Q: How does an antibody hold a surface where charged side chains lie among aromatic and aliphatic ones, on a helix flanked by loops? That is the problem posed by this type IV pilin protein from Acidovorax.

The target sequence is: MAYPSYAEYIRRGHRAEARAGLLQAAQWLERAATATGTYPASGDFPTTLTKVPNDRYDIAYTPGAVPISTFTLKATRKGGQAGDKCGDYTLSHTGKRDNENLSGGATVADCWGK

The starting Fv is: VH: QVQLQESGPGLVKPSETLSLTCTVSGGSISSLGAAWGWIRQPPGKGLEWIGSIDVEVGSIYNPSLKSRVTISVDTSKNQFSLKMNSMTAADTAVYYCARFELFFSGDSDDDESVYLDYWGQGTLVTVSS VL: QSALTQPPSVSGAPGQRVAISCTGSSANIGADNDVHWYQQLPRTAPKLLIYGNSYRPSGVPDRFSGSQSGTSASLVITGLQPEDEADYFCQSNVGSNFDPVFGTGTKVTVL

Folding the sequences together gives this model.
């Protein structure tokens, strides 16, 4: 087993920020839905939840049709992370973890595990 | 939004030491994976990398300048600095501080490069008696 | 470590296409290192224009595009505007520490 290089350590750190940001946003959405019975409209999603600490991903919230009982959260890579093989991270209202624009043989399981 | 601002004297006498400071705002100097460094540009000429420092890893320098350059960081002030000894007229230039970032491409563990995503406004340093 | 070679100047009329070459070697661009581009407007600091060969940061118009092949790279400006008159520098990396190496610079003149 090889230890990751410093560059790979940084790359994985940015991925972890995306995953944590998605989970934090999902937690907020579930609390909001508990209070009102539906998920919020897109305009009610807090701008503070669209950011991660090192600005390598932007988080977007896409609610489903009214009455809003579904959503998708997406962390879109940017800056130095824009070419990363794990692509963009997604998290749905069911807790489904997925990735878009995977490359280089990357798998969802590895991208969410590392 | 990250912003960088150089400060220090604009005039240095020959053989003396240049000392510049870069103040970082809108972000932390300890940001994961960021390095911070200096580039200079003689009037009407191109860009020359001087060196950079990563808070966790340490500093690297342009080999042609290494013997007289020191870059250091002060995390409590969110600042980093440049000292360049033995200044001569050939060192007259605009000095920029910048953030150095890794770009990760493709599917290979070795597919990275370094680019400069934020620059200070620059400060002219003239070496004159 | 040699600077990357760029033409000293290129020019075009408004609306035209200009291309700026950036020529390196097997030690930098040819060693699978990406190319990045900076725009320096008169009397201002350089600003990131293109990174990772072809990525545009937010706020950079899509009339700027970059590409890399072999030991060379190219920046293309389509629909040339008067405000594009500036110096343009390419940059790549050399060695295991990814030391930045800059191009010689190209002045773009809008006629």
């Amino acid at each position: 087993m090889a230890y990751p290089s410093y560059a790979e350590y940084i790359r994985r750190g940015h991925r972890a920020e995306a995953r944590a940001g998605l989970l934090q946003a999902a937690q907020w959405l579930e609390r909001a839905a508990t209070a009102t019975g539906t998920y919020p409209a897109s305009g009610d999603f807090p701008t503070t939840l669209t950011k991660v600490p090192n600005d390598r991903y932007d988080i977007a919230y896409t609610p489903g049709a009214v009455p809003i009982s579904t959503f998708t959260l997406k962390a879109t890579r940017k800056g130095g992370q824009a070419g990363d093989k794990c692509g963009d991270y997604t998290l749905s209202h069911t807790g489904k973890r997925d990735n878009e624009n995977l490359s280089g043989g990357a798998t969802v399981a590895d991208c969410w595990g590392k | 939004q990250v912003q960088l601002q150089e400060s220090g004297p604009g005039l240095v006498k020959p053989s003396e030491t240049l000392s510049l400071t870069c103040t970082v705002s809108g972000g932390s100097i300890s940001s994961l994976g960021a390095a911070w460094g200096w580039i200079r540009q003689p009037p009407g000429k191109g860009l020359e990398w001087i060196g950079s420092i990563d808070v966790e890893v340490g500093s690297i320098y342009n080999p042609s300048l290494k013997s007289r350059v020191t870059i250091s960081v002060d995390t409590s002030k969110n600042q980093f600095s440049l000292k360049m000894n033995s200044m001569t007229a050939a060192d007259t230039a605009v000095y920029y501080c910048a953030r150095f970032e890794l770009f990760f491409s493709g599917d290979s563990d070795d597919d990275e490069s370094v680019y400069l995503d934020y620059w200070g406004q620059g400060t002219l340093v003239t070496v004159s008696s | 470590q040699s600077a990357l070679t760029q033409p000293p100047s290129v020019s075009g009329a408004p609306g035209q296409r200009v291309a700026i070459s950036c020529t390196g070697s097997s030690a930098n661009i040819g060693a699978d290192n990406d190319v990045h581009w900076y725009q320096q407007l008169p009397r201002t600091a350089p600003k990131l224009l293109i990174y990772g060969n072809s990525y545009r940061p937010s706020g950079v118009p899509d009339r700027f595009s970059g590409s890399q092949s072999g030991t060379s790279a190219s920046l293309v400006i389509t629909g040339l505007q008067p405000e594009d008159e500036a110096d343009y520098f390419c940059q790549s990396n050399v060695g295991s520490n990814f030391d930045p190496v800059f191009g010689t610079g190209t002045k773009v003149t809008v006629l």

A: It has to cover nonpolar groups while finding partners for the polar ones it buries. In the starting model, heavy-chain Leu32 and Phe104 lie against the target helix, and heavy-chain Glu101 pairs with target Arg56. Every structure and binding effect here is computed rather than measured. Numbering runs sequentially along each chain.

Q: What does heavy-chain F103S/G106N do?

A: The modelled interface deteriorates. Phe103 rests on target Gly80, and Gly106 grazes target Gly83 and Lys85, but the variant cannot be placed reliably. Lost aromatic surface or lost glycine flexibility could be responsible. The starting design remains the current lead.

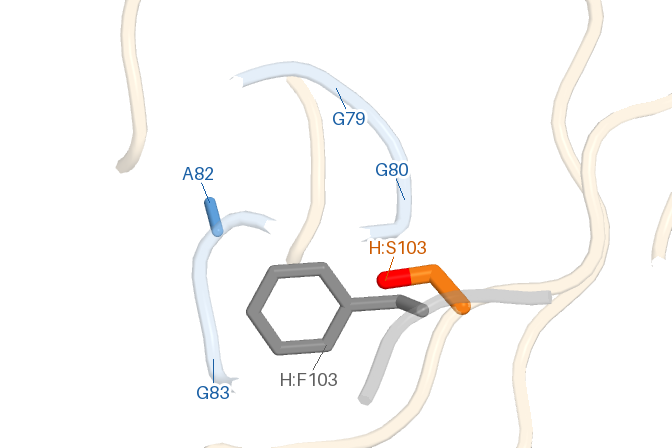
Heavy-chain F103S near target Gly79, Gly80, Ala82 and Gly83, with the old side chain gray, the new one orange and target residues blue. Each close-up shows one of several predicted models, with close polar atoms joined by dashes; only those that persist from model to model count as bonds in the text.

Q: And heavy-chain D54E/F104Y/S105Y?

A: This step is computed to be unfavorable and is dropped. Beforehand, Asp54 hydrogen-bonds to target Tyr6, Phe104 lies against target Ala7, Ile10 and Arg11, and Ser105 brushes target Gly83. All the replacements are larger, but without a dependable pose, none can be singled out.

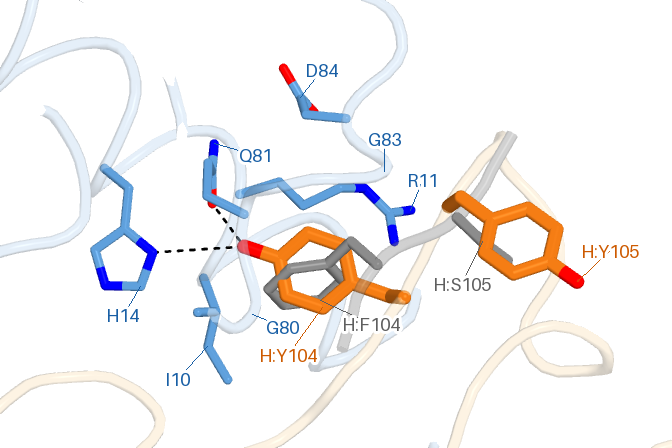
Heavy-chain F104Y/S105Y with target Ile10, Arg11, His14 and the loop around Gln81.

Q: What about heavy-chain F104Y/D109E?

A: Again the modelled interface deteriorates, so the start stands. Asp109 sits near the like charge of target Glu8, and glutamate keeps that charge, while tyrosine adds a hydroxyl to the ring at 104. The new contacts are too uncertain to explain the result.

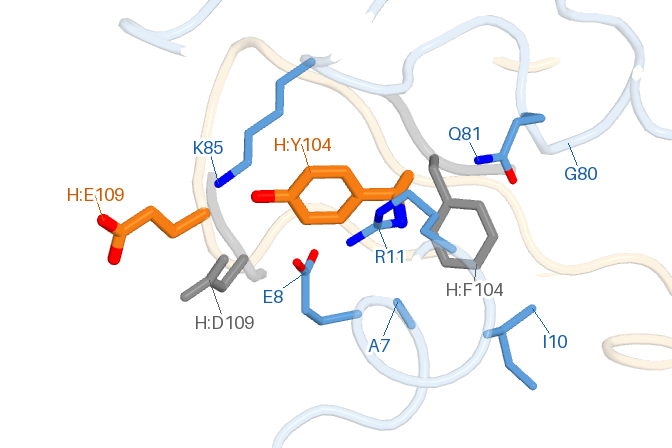
Heavy-chain F104Y/D109E with target Glu8, Ile10, Arg11, Gln81 and Lys85.

Q: How does heavy-chain D54L/E112D fare?

A: The modelled interface improves, and this becomes the current lead. In CDR-H2, Leu54 trades aspartate's hydrogen bond to target Tyr6 for nonpolar contact with target Tyr3 and Tyr6. In CDR-H3, Glu112 lay against target Ala7, whereas Asp112 forms a salt bridge with target Arg11. Leucine beside rings and an acid beside arginine are both plausible gains, though their effects cannot be separated. Elsewhere, heavy-chain Leu32 loosens its hold on the helix.

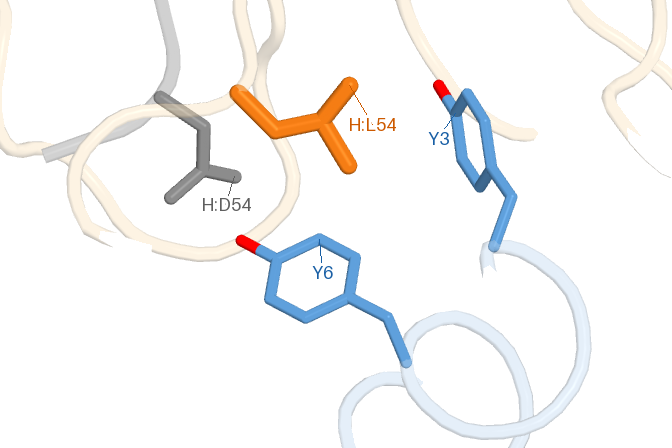
Heavy-chain D54L with target Tyr3 and Tyr6.

Q: From there, what comes of heavy-chain F104K/D112W with light-chain S96W?

A: It is computed to be strongly unfavorable and is discarded. Phe104 nestles between the target helix and the loop around Gln81, Asp112 pairs with target Arg11, and light-chain Ser96 only skims target Tyr3 and Pro4. The variant has no trustworthy pose, perhaps because the ring at 104 and the acid at 112 vanish together.

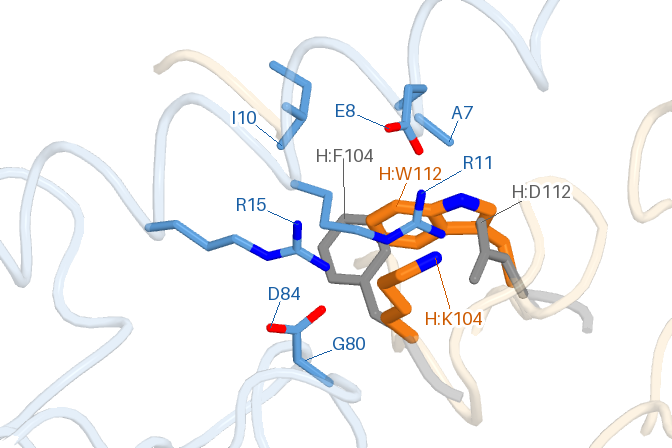
Heavy-chain F104K/D112W laid onto the earlier design's pose, with target Ala7, Ile10, Arg11, Arg15 and Asp84.

Q: And heavy-chain G33F with light-chain F98M?

A: The modelled interface deteriorates, leaving the current lead in place. Phe33 meets target Ile10, but glycine's backbone hydrogen bond to target Tyr6 is gone, as is the one between heavy-chain Phe104 and target Gly83. Light-chain Met98 touches target Tyr3, as phenylalanine did. The added bulk may not repay the lost backbone bonds.

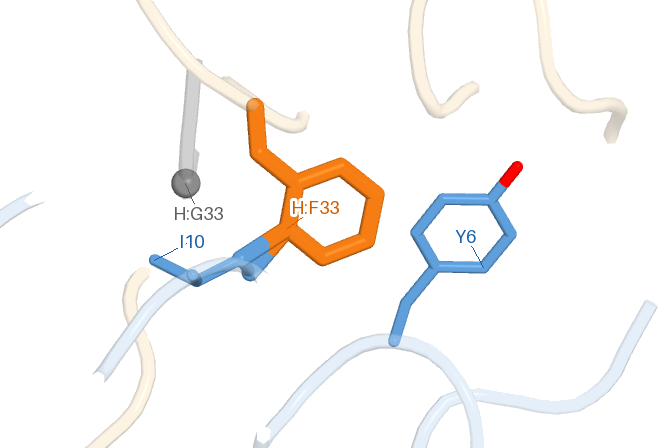
Heavy-chain G33F with target Tyr6 and Ile10.

Q: What happens with heavy-chain L54I/S105T and light-chain N97Y?

A: The modelled interface deteriorates sharply, and nothing is kept. Leu54 contacts target Tyr3 and Tyr6, light-chain Asn97 also meets that Tyr3, and Ser105 skirts the target loop around Asp84. Branching near the backbone or a bulky new ring might spoil the fit, but no reliable pose shows how.

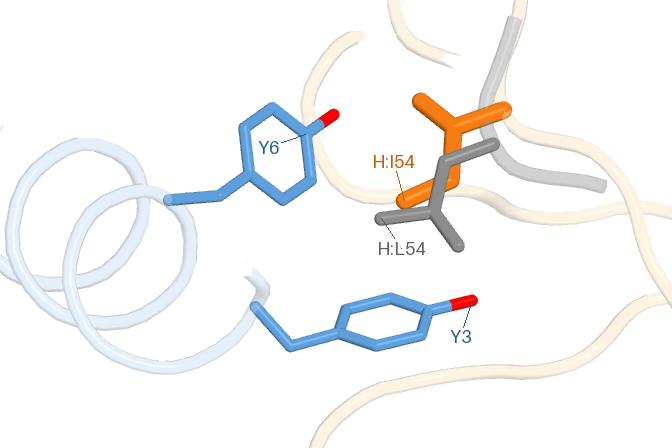
Heavy-chain L54I with target Tyr3 and Tyr6.

Q: What about heavy-chain L32K/F104Y with light-chain F98M?

A: This step is computed to be favorable and becomes the current lead. Leu32 had only glancing contacts, whereas Lys32 lies along target Gly13 and Glu17, its backbone hydrogen-bonding to target Glu17 and Asn54. Tyr104 gives up contact with target Ala7 and Ile10, gains hydrogen bonds to target His14 and Gln81, and keeps the backbone bond to target Gly80. Light-chain residue 98 moves from target Tyr3 to Ala7.

The whole pose shifts, and heavy-chain Gly33 now bonds to target His14 instead of Tyr6. Since F104Y and F98M also appear in unfavorable steps, their value may depend on the accompanying substitutions.

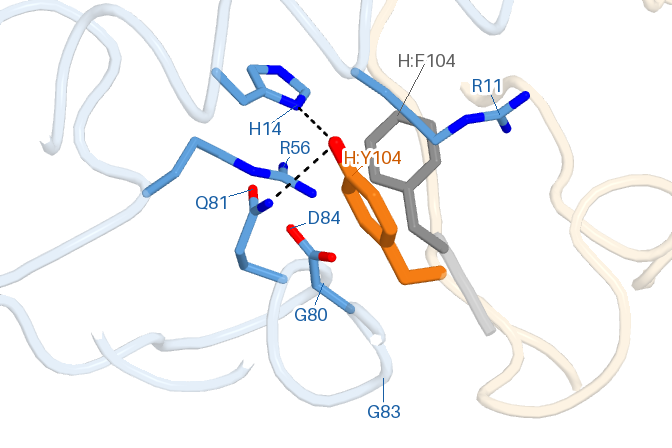
Heavy-chain F104Y with target Arg11, His14, Gly80, Gln81 and Asp84.

Q: How does heavy-chain S31T/D109E compare?

A: The modelled interface improves, and both substitutions are carried forward. Thr31 keeps serine's contact with target Pro53 and adds Asn54. Asp109 had a salt bridge to target Lys85, and Glu109 extends that pairing to target Arg11 and Arg15, although target Glu8 remains close. The longer reach seems to suit this basic cluster in the shifted pose, but D109E was also part of an unfavorable step, and Thr31 may share the credit.

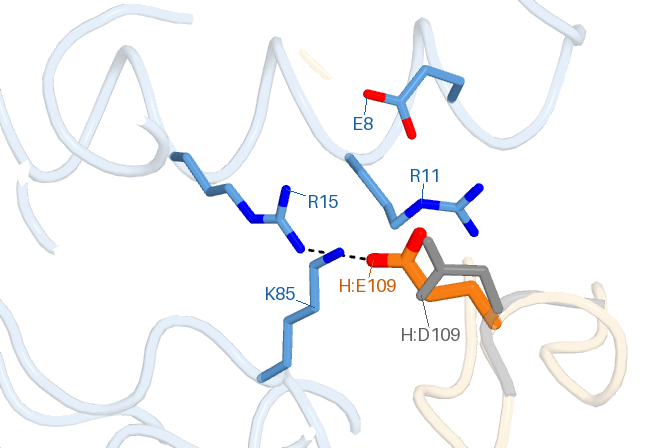
Heavy-chain D109E with target Glu8, Arg11, Arg15 and Lys85.

Q: And heavy-chain Y104F with light-chain N97S?

A: The pair is computed to be strongly unfavorable and is set aside. Without the hydroxyl, residue 104 loses its hydrogen bonds to target His14 and Gln81 and returns to target Ala7 and Ile10. The pose moves, costing heavy-chain Thr31 and Lys32 contacts. Light-chain Asn97 only grazed target Tyr6, and Ser97 makes no lasting contact, so the hydroxyl is the likelier cause, though it is not isolated.

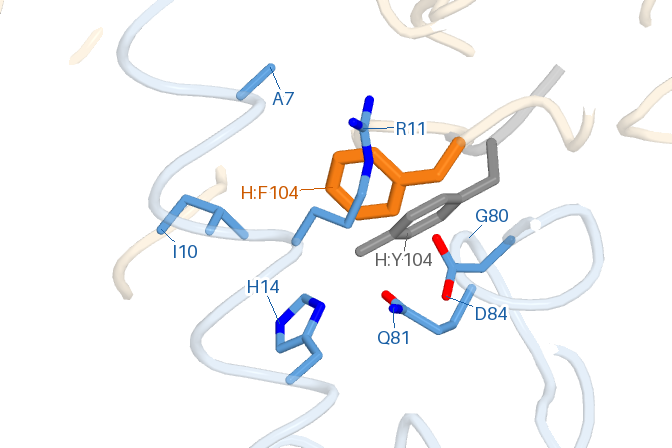
Heavy-chain Y104F with target Ala7, Ile10, Arg11, His14 and Gln81.

Q: What does heavy-chain A34F with light-chain D32G do?

A: The modelled interface is essentially unchanged, so the current lead stays. Phe34 reaches target Asn54 where alanine made no consistent contact, and light-chain residue 32 has no stable target partner in either form. An extra contact need not bring a predicted gain.

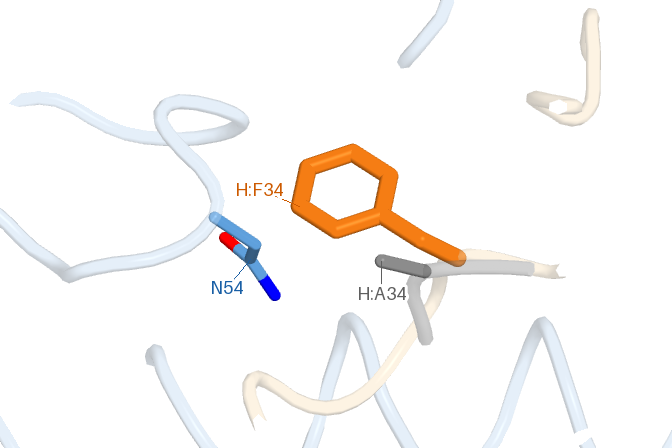
Heavy-chain A34F with target Asn54.

Q: What about heavy-chain A35M/L102Q/Y104S?

A: The modelled interface deteriorates greatly, and the step is rejected. Ala35 merely brushes target Tyr6, but Leu102 covers target Ile10 and Arg11, and Tyr104 spans the target's helix and loop. Replacing the latter two with glutamine and serine probably removes useful nonpolar surface, although the variant's placement is uncertain.

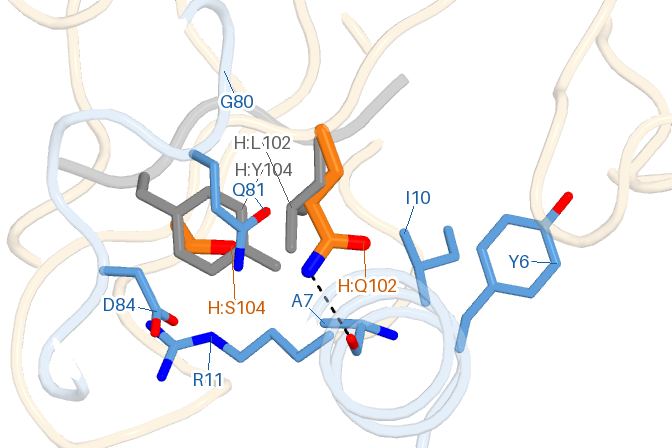
Heavy-chain L102Q/Y104S with target Tyr6, Ile10, Arg11, Gly80 and Gln81.

Q: And heavy-chain S52A/Y104T?

A: It is computed to be highly unfavorable and is not kept. Ser52 scarcely meets target Tyr6, whereas Tyr104 is extensively engaged, including with target His14 and Gln81. No dependable pose emerges, but this step and the previous one suggest that a hydroxyl on a short side chain cannot stand in for tyrosine.

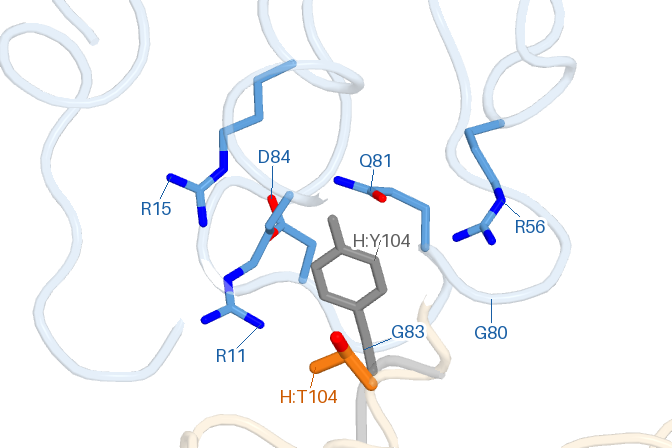
Heavy-chain Y104T with target Arg11, Gly80, Gln81, Gly83 and Asp84.

Q: How does heavy-chain G33I/E109D fare?

A: The modelled interface deteriorates severely, and the current lead holds. Ile33 keeps the backbone bond to target His14 and adds contacts with target Gly13, His14, Glu17 and Asn54, but heavy-chain Thr31 and Lys32 lose contacts, perhaps through crowding. The shorter Asp109 retains salt bridges to target Arg11 and Lys85 but loses Arg15. Either substitution could be responsible.

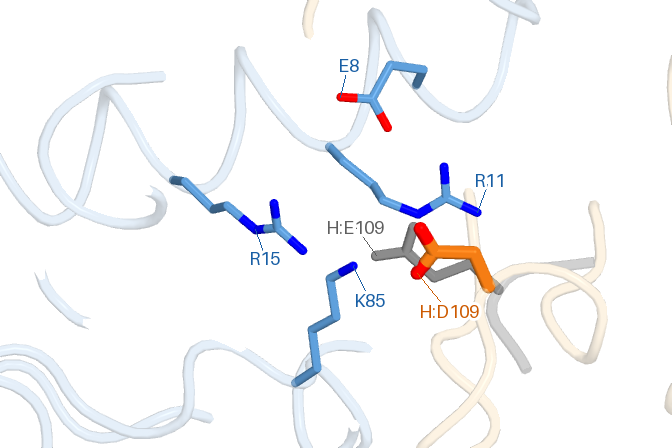
Heavy-chain E109D with target Glu8, Arg11, Arg15 and Lys85.

Q: Which design is best overall?

A: The one carrying heavy-chain S31T/L32K/D54L/F104Y/D109E/E112D and light-chain F98M. It is computed to be far more favorable than the start, with a confidently predicted interface.

Its sequence is: VH: QVQLQESGPGLVKPSETLSLTCTVSGGSISTKGAAWGWIRQPPGKGLEWIGSILVEVGSIYNPSLKSRVTISVDTSKNQFSLKMNSMTAADTAVYYCARFELFYSGDSEDDDSVYLDYWGQGTLVTVSS VL: QSALTQPPSVSGAPGQRVAISCTGSSANIGADNDVHWYQQLPRTAPKLLIYGNSYRPSGVPDRFSGSQSGTSASLVITGLQPEDEADYFCQSNVGSNMDPVFGTGTKVTVL

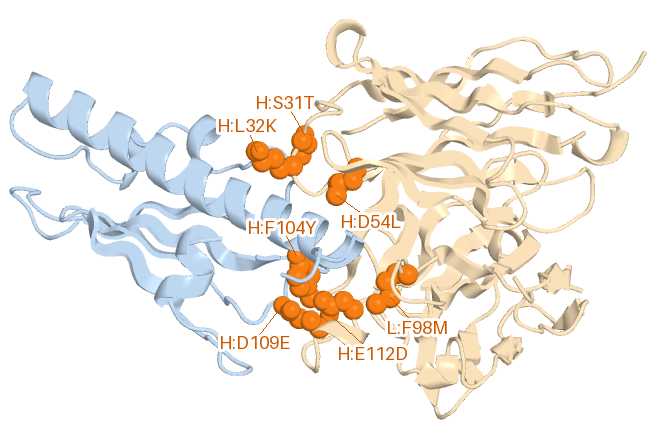
The whole final complex, with the target pale blue, the binder pale orange and side chains that differ from the start as orange spheres.

Q: So what does this target want from a binder?

A: The predictions favor an interface carried by the heavy chain, though every substitution was assessed alongside others. At its center they favor tyrosine at 104, linking target His14 and Gln81, with nonpolar Leu102 on target Ile10. Heavy-chain acids answer the target's bases: Glu101 for Arg56, Asp112 for Arg11, and the long Glu109 for Arg11, Arg15 and Lys85. Aliphatic heavy-chain Leu54, Val57 and Ile60 cover the patch around target Tyr6 and Tyr9, while heavy-chain Thr31, Lys32 and Gly33 fit against the helix and target Asn54, partly through backbone hydrogen bonds.

On the heavy chain, the predictions argue against bulk at 33, a small or basic side chain at 104 and, in the final pose, removing the hydroxyl at 104 or shortening the acid at 109.